The starting design was an antibody Fv modelled against a DUF7455 domain-containing protein.

Target sequence: MTTAVADRTLTAADRCDRCGAQAYVRVVLETSGGELLFCGHHARAVEATLRPQTSEWHDETSRLHEKAAVPAE

Starting design: VH: QVQLQQSGAELAKPGASVNLSCKASGYISIRDDIHWVKQRPGQGLEWIGYIWPGIGFESYNQQFKDKATLTADKSSSTAYMQLSRLTYEDSSVYYCARHPTFSRKTFHKEAVWGTGTTVTVSS VL: DVLMTQIPLSLPVSLGDQASISCRSSQNELGEDGEYFLEWYLQKPGQSPKLLIYKMSTRASGVPDRFSGSGSGTDFTLKISRVEAEDLGVYYCFQDMHDPDTFGSGTKLEIK

Predicted complex (target, then binder):
Amino acid sequence: MTTAVADRTLTAADRCDRCGAQAYVRVVLETSGGELLFCGHHARAVEATLRPQTSEWHDETSRLHEKAAVPAE
Amino acid sequence: QVQLQQSGAELAKPGASVNLSCKASGYISIRDDIHWVKQRPGQGLEWIGYIWPGIGFESYNQQFKDKATLTADKSSSTAYMQLSRLTYEDSSVYYCARHPTFSRKTFHKEAVWGTGTTVTVSS
Amino acid sequence: DVLMTQIPLSLPVSLGDQASISCRSSQNELGEDGEYFLEWYLQKPGQSPKLLIYKMSTRASGVPDRFSGSGSGTDFTLKISRVEAEDLGVYYCFQDMHDPDTFGSGTKLEIK
Repeated sequence: MTTAVADRTLTAADRCDRCGAQAYVRVVLETSGGELLFCGHHARAVEATLRPQTSEWHDETSRLHEKAAVPAE
Repeated sequence: QVQLQQSGAELAKPGASVNLSCKASGYISIRDDIHWVKQRPGQGLEWIGYIWPGIGFESYNQQFKDKATLTADKSSSTAYMQLSRLTYEDSSVYYCARHPTFSRKTFHKEAVWGTGTTVTVSS
Repeated sequence: DVLMTQIPLSLPVSLGDQASISCRSSQNELGEDGEYFLEWYLQKPGQSPKLLIYKMSTRASGVPDRFSGSGSGTDFTLKISRVEAEDLGVYYCFQDMHDPDTFGSGTKLEIK
């Protein structure tokens, strides 16, 4: 049984519906109540179009920045 | 098992428009998008764009934004691409591909391609 | 636009050989998620393309484990550990990191 949680923290088990990478954004569509999950990359790609259609836009992408080390090269 | 049926070959004159269809054998899921790809004879693949009917999203290669228009009819599980103002350079095979991009059931990305529609632009 | 350059353009092999195909991107494909949004496709003669690898190294459903993908930064490699007759065709890399999505130039795997 999956947990029915509106604002639960996303984990490594939550996968982007576009690519299967770890999801950091969860959205709920206003009209259907359908849930979509996105990695950071794909969330940014659709945000301008998709966000106005959502009743929930739960964004945990700040957690990506805590893991990132950007080597200079 | 999802299959994509593409419409039959098109023969058109320069300046005309054609509509290509891509029908899925099952329902188009809220997670499904349909990509369109061009391949000229003996050439490589060119990405045209995709449509995501579940959210009403379309993304186009800028090279094709004035050439191709992507639409979908969820009730018939059919995606469409209209090619307008045809020129001889539009003669190609056009593929559609359904990317139910990630199956949460199997934890794999699955992709299904249609068999292609040949468009021939000739006077 | 991101230019995806594949080397070699043609790779003649004998069955059973190891094959290695390179793909170089004109831009870094690593996203803020720490993932490479890079895919590999095979198009066999007279057929539609088929997805082999996504996220650089993950095999698609039904793809044999003799196929593996690797790379970092701008340089990516598809390896086939033991080439079989069904592996012949044209291999394309594909990037979904930068708009627009683009295919590589293609590498034809063919019999010597």

Every structure here, and every gain, loss or tie, was computed rather than measured. Numbering runs sequentially along each chain. Antibody residues are marked HC (heavy chain) or LC (light chain), and unmarked residues belong to the target.

HC W52, I55 and F57 of CDR-H2 covered a largely hydrophobic patch that included L36, F38, V46 and L50. HC R31, D33 and R104 formed salt bridges with the target's D17, R18 and E35. The light chain lay along the C19–A21 loop and around H41 and H42.

The first mutant combined HC I30L, LC D96P and LC M97L, and was expected to be a stronger binder. In CDR-H1, HC L30 kept isoleucine's contact with L29 and also reached L36. In CDR-L3, proline gave up the aspartate's hydrogen bonds to H41 and H42, while LC L97 bonded to H41 through its backbone. Broader hydrophobic coverage may have helped, but no substitution could be credited alone. This became the working design.

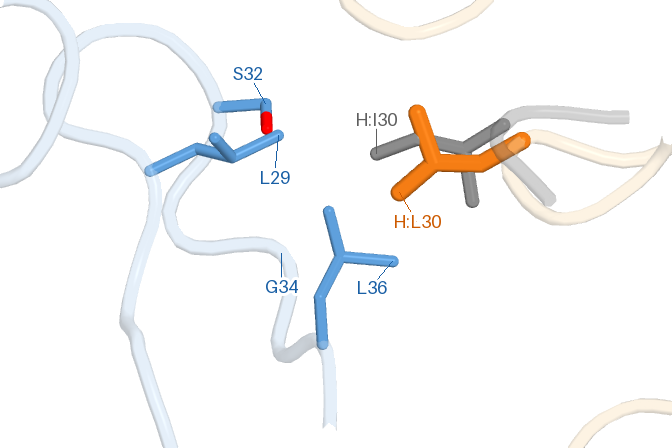
HC I30L beside target L29, S32, G34 and L36, with the old side chain gray, the new one orange and target residues blue. Each close-up shows one of several predicted models, with close polar atoms joined by dashes; only those that persist from model to model count as bonds in the text.

LC K55L, in CDR-L2, left the predicted binding about the same. Leucine removed a positive charge near R15 and rested against G20 and A21, but lost lysine's hydrogen bond to the G20 backbone. These effects may have cancelled, and the lysine stayed.

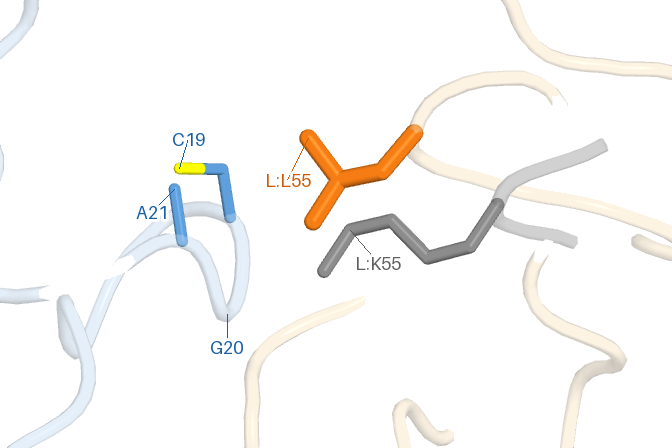
LC K55L with target C19, G20 and A21.

With HC F57W, the modelled interface deteriorated. Tryptophan met the same helical residues as phenylalanine, A45, V46 and T49, while nearby HC W52 lost touch with V46. The larger ring probably disturbed its surroundings without finding new surface, and it was discarded.

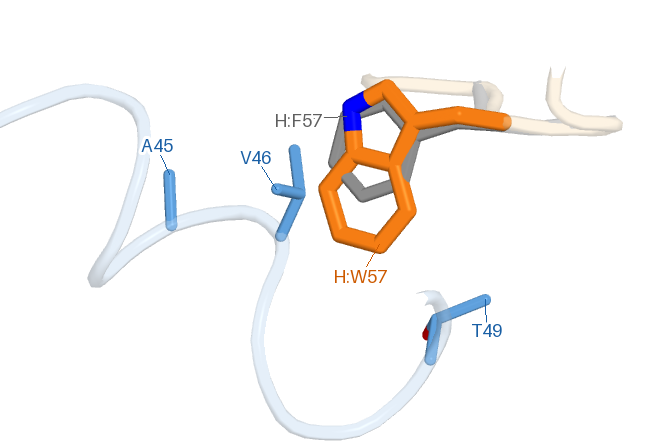
HC F57W with target A45, V46 and T49.

Pairing HC D33S with LC L97F gave a predicted gain. Serine surrendered the CDR-H1 salt bridge to R18 and made no lasting contact. LC F97, however, lay against C19 and H41, and its backbone now bonded to H42 as well as H41. The aromatic ring plausibly filled this site better, though its effect was not isolated. Both substitutions entered the working design.

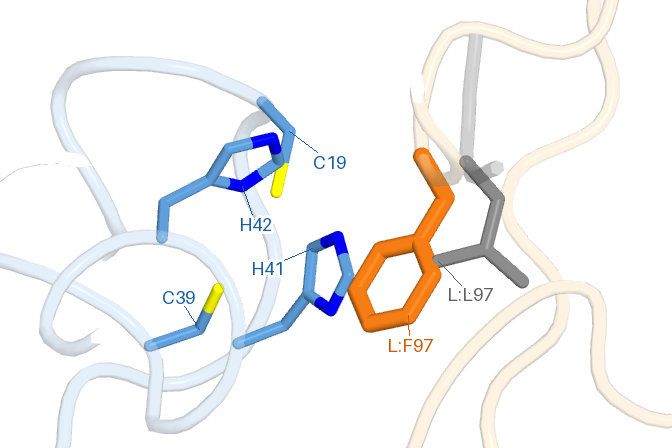
LC L97F with target C19, C39, H41 and H42.

The mutant carrying LC F37Y and LC D99E was superior by the score. In CDR-L1, tyrosine stayed against G20 and A21 and added a hydrogen bond to R15. In CDR-L3, the aspartate had only grazed H41, whereas the longer glutamate formed a salt bridge with R18. Either new polar contact could have contributed, and both substitutions were kept.

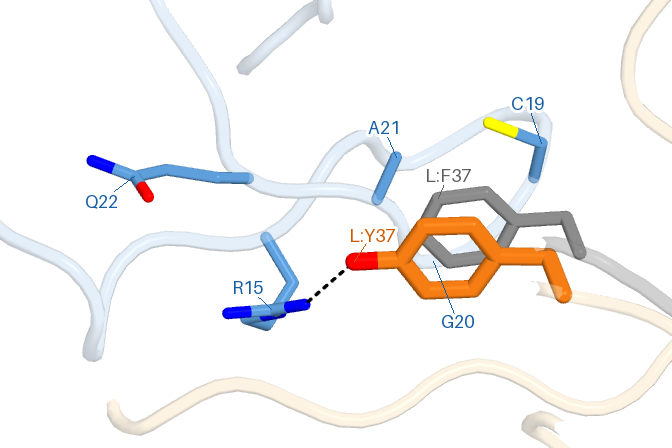
LC F37Y with target R15, C19, G20, A21 and Q22.

LC Y37L then improved the modelled interface. Leucine lost the hydrogen bond to R15 but contacted C19 in addition to G20 and A21, and LC E35 formed a salt bridge with R15. A compact aliphatic side chain seemed to fit this loop better than tyrosine, with a neighbor taking over the polar role. Leucine joined the working design.

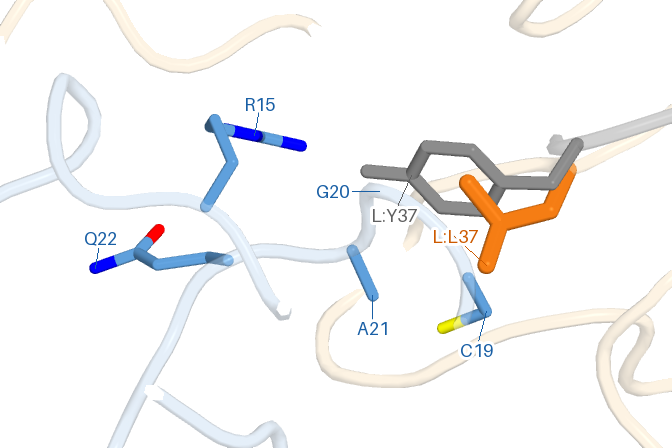
LC Y37L with target R15, C19, G20, A21 and Q22.

HC L30H together with HC R104L made no clear predicted difference. Histidine covered L29, G34 and L36 as leucine had, adding a hydrogen bond to the E35 backbone. In CDR-H3, HC L104 only brushed A13, where arginine had made a main-chain hydrogen bond. One bond may have offset the other, and neither substitution was retained.

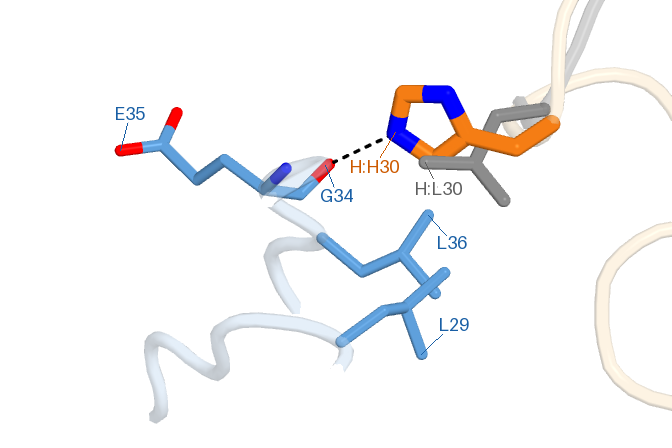
HC L30H with target L29, G34, E35 and L36.

HC G54L was level with the working design by the score. Glycine had scarcely reached L29, while leucine settled onto L29 and L36 from CDR-H2. HC L30 lost its contacts with that same patch, so the two leucines apparently competed for one surface. Glycine remained.

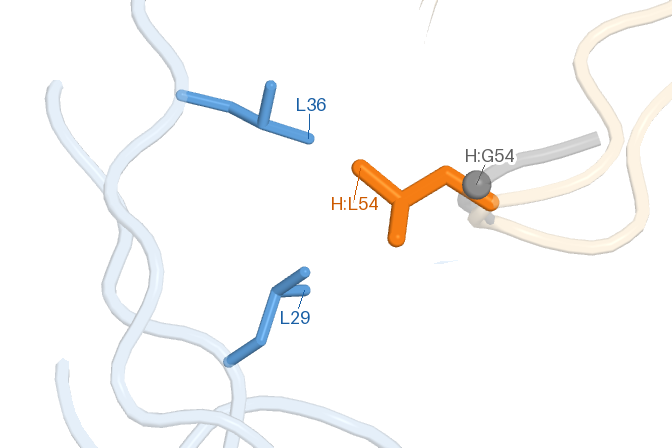
HC G54L with target L29 and L36.

Shortening a CDR-L1 acid with LC E32D was computed to be neutral. Aspartate kept the contact with L64 but lost glutamate's hydrogen bonds to the G40 and H41 backbone. New contacts from LC F97 to A21 and C39 may have compensated. The working design kept glutamate.

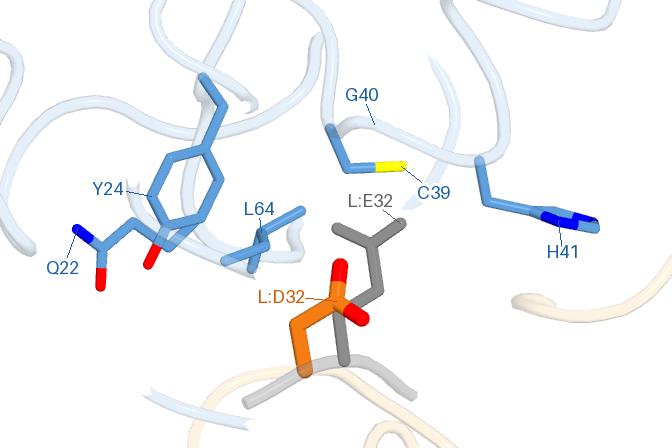
LC E32D with target Q22, Y24, C39, G40, H41 and L64.

A mutant with HC R31K, HC K105Y and HC K109R was expected to bind about equally well and was set aside. Lysine reproduced arginine's salt bridge to D17 and hydrogen bond to the E35 backbone, suggesting that either base could serve. In CDR-H3, the new tyrosine only skimmed E35, and HC position 109 stayed clear of the target.

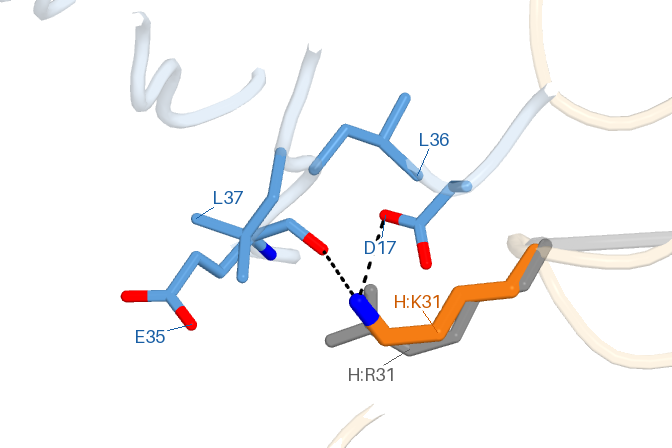
HC R31K with target D17, E35, L36 and L37.

Tested alone, HC K109R brought neither a predicted gain nor a loss, and was not kept. The swap preserved the charge at a position where neither side chain engaged the target.

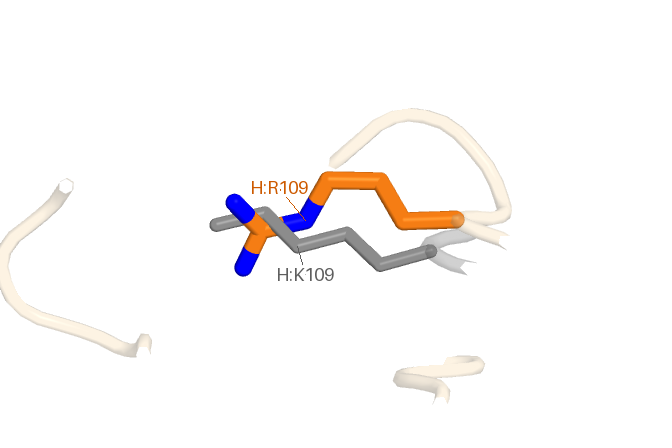
HC K109R, with no target residue near enough to be drawn.

The modelled interface was no better or worse with HC I28V. Neither residue made a stable target contact from this CDR-H1 position, so trimming a methyl group probably mattered little. Isoleucine stayed.

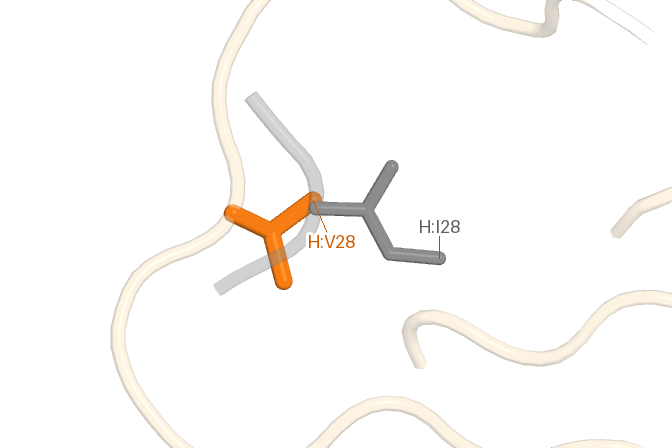
HC I28V, with no target residue within drawing range.

HC W52I combined with LC F97L was expected to be a weaker binder. Tryptophan had spanned D17, R18, L36 and F38, whereas isoleucine hardly reached L36. LC L97 kept the backbone bonds to H41 and H42 but lost C19. The binder shifted, and HC L30 left its patch. Shrinking two aromatics probably removed important packing, though their shares could not be separated. The mutant was dropped.

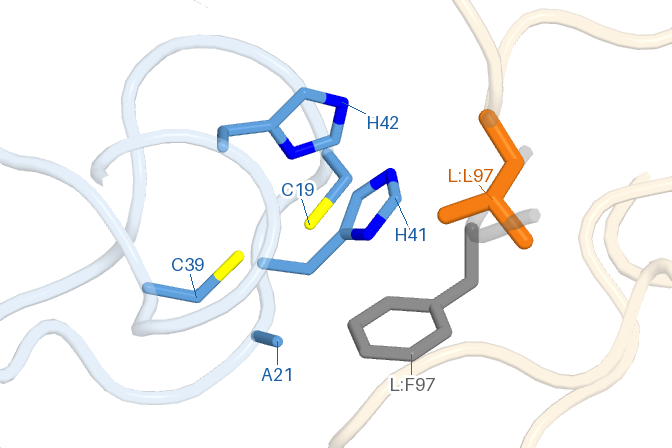
LC F97L with target C19, A21, C39, H41 and H42.

HC L30D, HC W52Y and LC E32H together produced a large predicted loss. HC D30 hydrogen-bonded to S32 but let go of G34 and L36, leaving a charge beside hydrophobic L29. HC Y52 made only glancing contacts, and HC I55 lost L50 and Q53. LC H32 gained Y24 and C39 but lost the bond to H41. Weakened heavy-chain packing was a plausible cause, although no substitution was tested alone. None was carried forward.

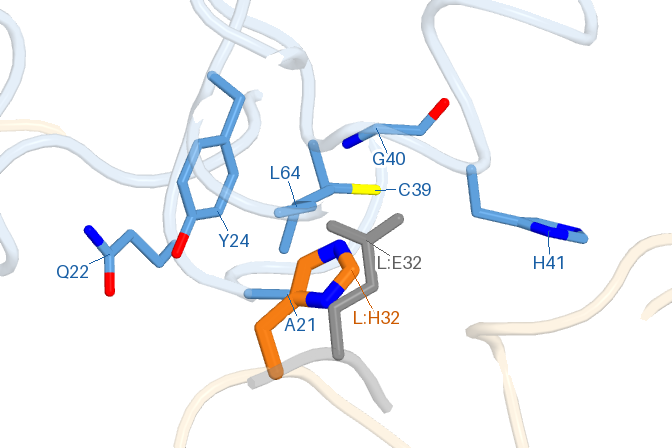
LC E32H with target A21, Q22, Y24, C39, G40, H41 and L64.

LC E29I was inferior by the score and was rejected. Neither side chain held a target contact, so direct interactions did not explain the result. The effect may have passed through CDR-L1, since LC D33 and LC E35 lost their hydrogen bonds to Y24 and Q22, respectively.

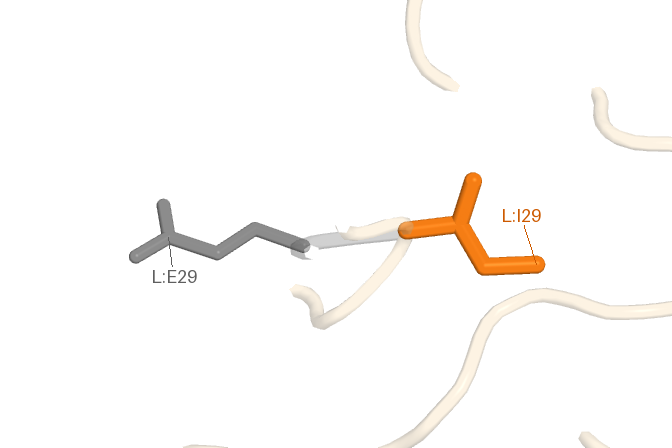
LC E29I, with the old binder laid onto the new pose and no target residue close enough to be drawn.

Combining HC R31K with HC F107L left the expected binding essentially unchanged, and neither was adopted. Lysine again matched arginine's contacts with D17 and E35. HC F107 in CDR-H3 no longer engaged the target in the working design, and neither did leucine.

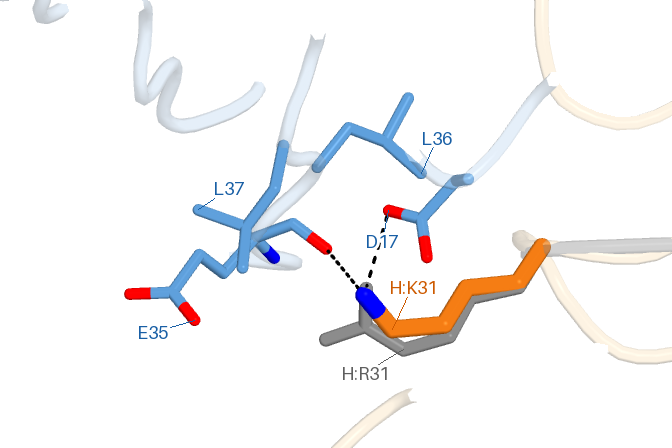
HC R31K with target D17, E35, L36 and L37.

LC D101V resulted in a predicted loss and was discarded. Aspartate had formed a salt bridge from CDR-L3 to R18, while valine made no lasting contact. LC P96 also lost its backbone hydrogen bond to R18, suggesting that the acid helped hold this arginine against the loop.

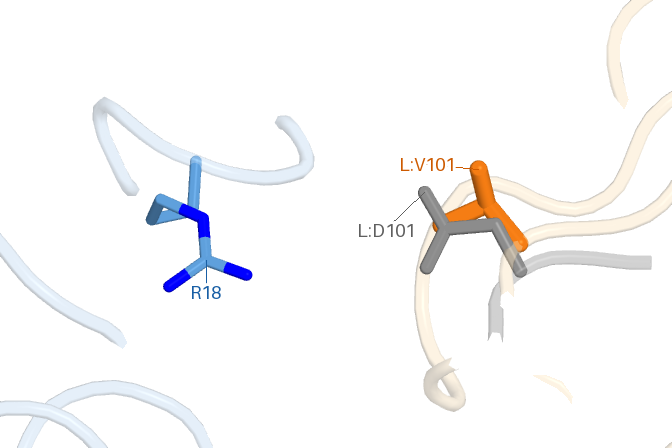
LC D101V with target R18.

The best design overall was the working design reached with LC Y37L. It differed from the start by HC I30L and D33S and by LC F37L, D96P, M97F and D99E. It was expected to be a far stronger binder than the starting design, and its interface was modelled with confidence.

Final design: VH: QVQLQQSGAELAKPGASVNLSCKASGYISLRDSIHWVKQRPGQGLEWIGYIWPGIGFESYNQQFKDKATLTADKSSSTAYMQLSRLTYEDSSVYYCARHPTFSRKTFHKEAVWGTGTTVTVSS VL: DVLMTQIPLSLPVSLGDQASISCRSSQNELGEDGEYLLEWYLQKPGQSPKLLIYKMSTRASGVPDRFSGSGSGTDFTLKISRVEAEDLGVYYCFQPFHEPDTFGSGTKLEIK

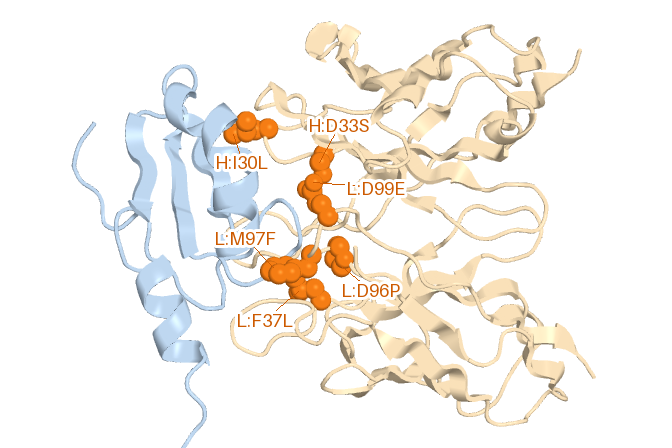
The whole final complex, with the target pale blue, the binder pale orange and side chains that differ from the start as orange spheres.

For this target, the predictions favored well-fitted hydrophobic side chains: leucine at HC 30 over L29 and L36, phenylalanine at HC 57 against V46 and T49, and leucine at LC 37 on the C19–A21 loop. Tryptophan at HC 52 and phenylalanine at LC 97 also appeared to carry the interface, though the evidence came from combined substitutions. The favored charges complemented the target's, with arginine or lysine at HC 31 facing D17, and acids at LC 99 and especially LC 101 facing R18.

The predictions argued against enlarging HC F57, or putting hydrophobic residues in place of LC D101 or even the non-contacting LC E29. Less certainly, they disfavored shrinking HC W52 or LC F97, or placing an acid at HC 30. Covering an already occupied patch, or making conservative swaps away from the interface, offered no computed benefit.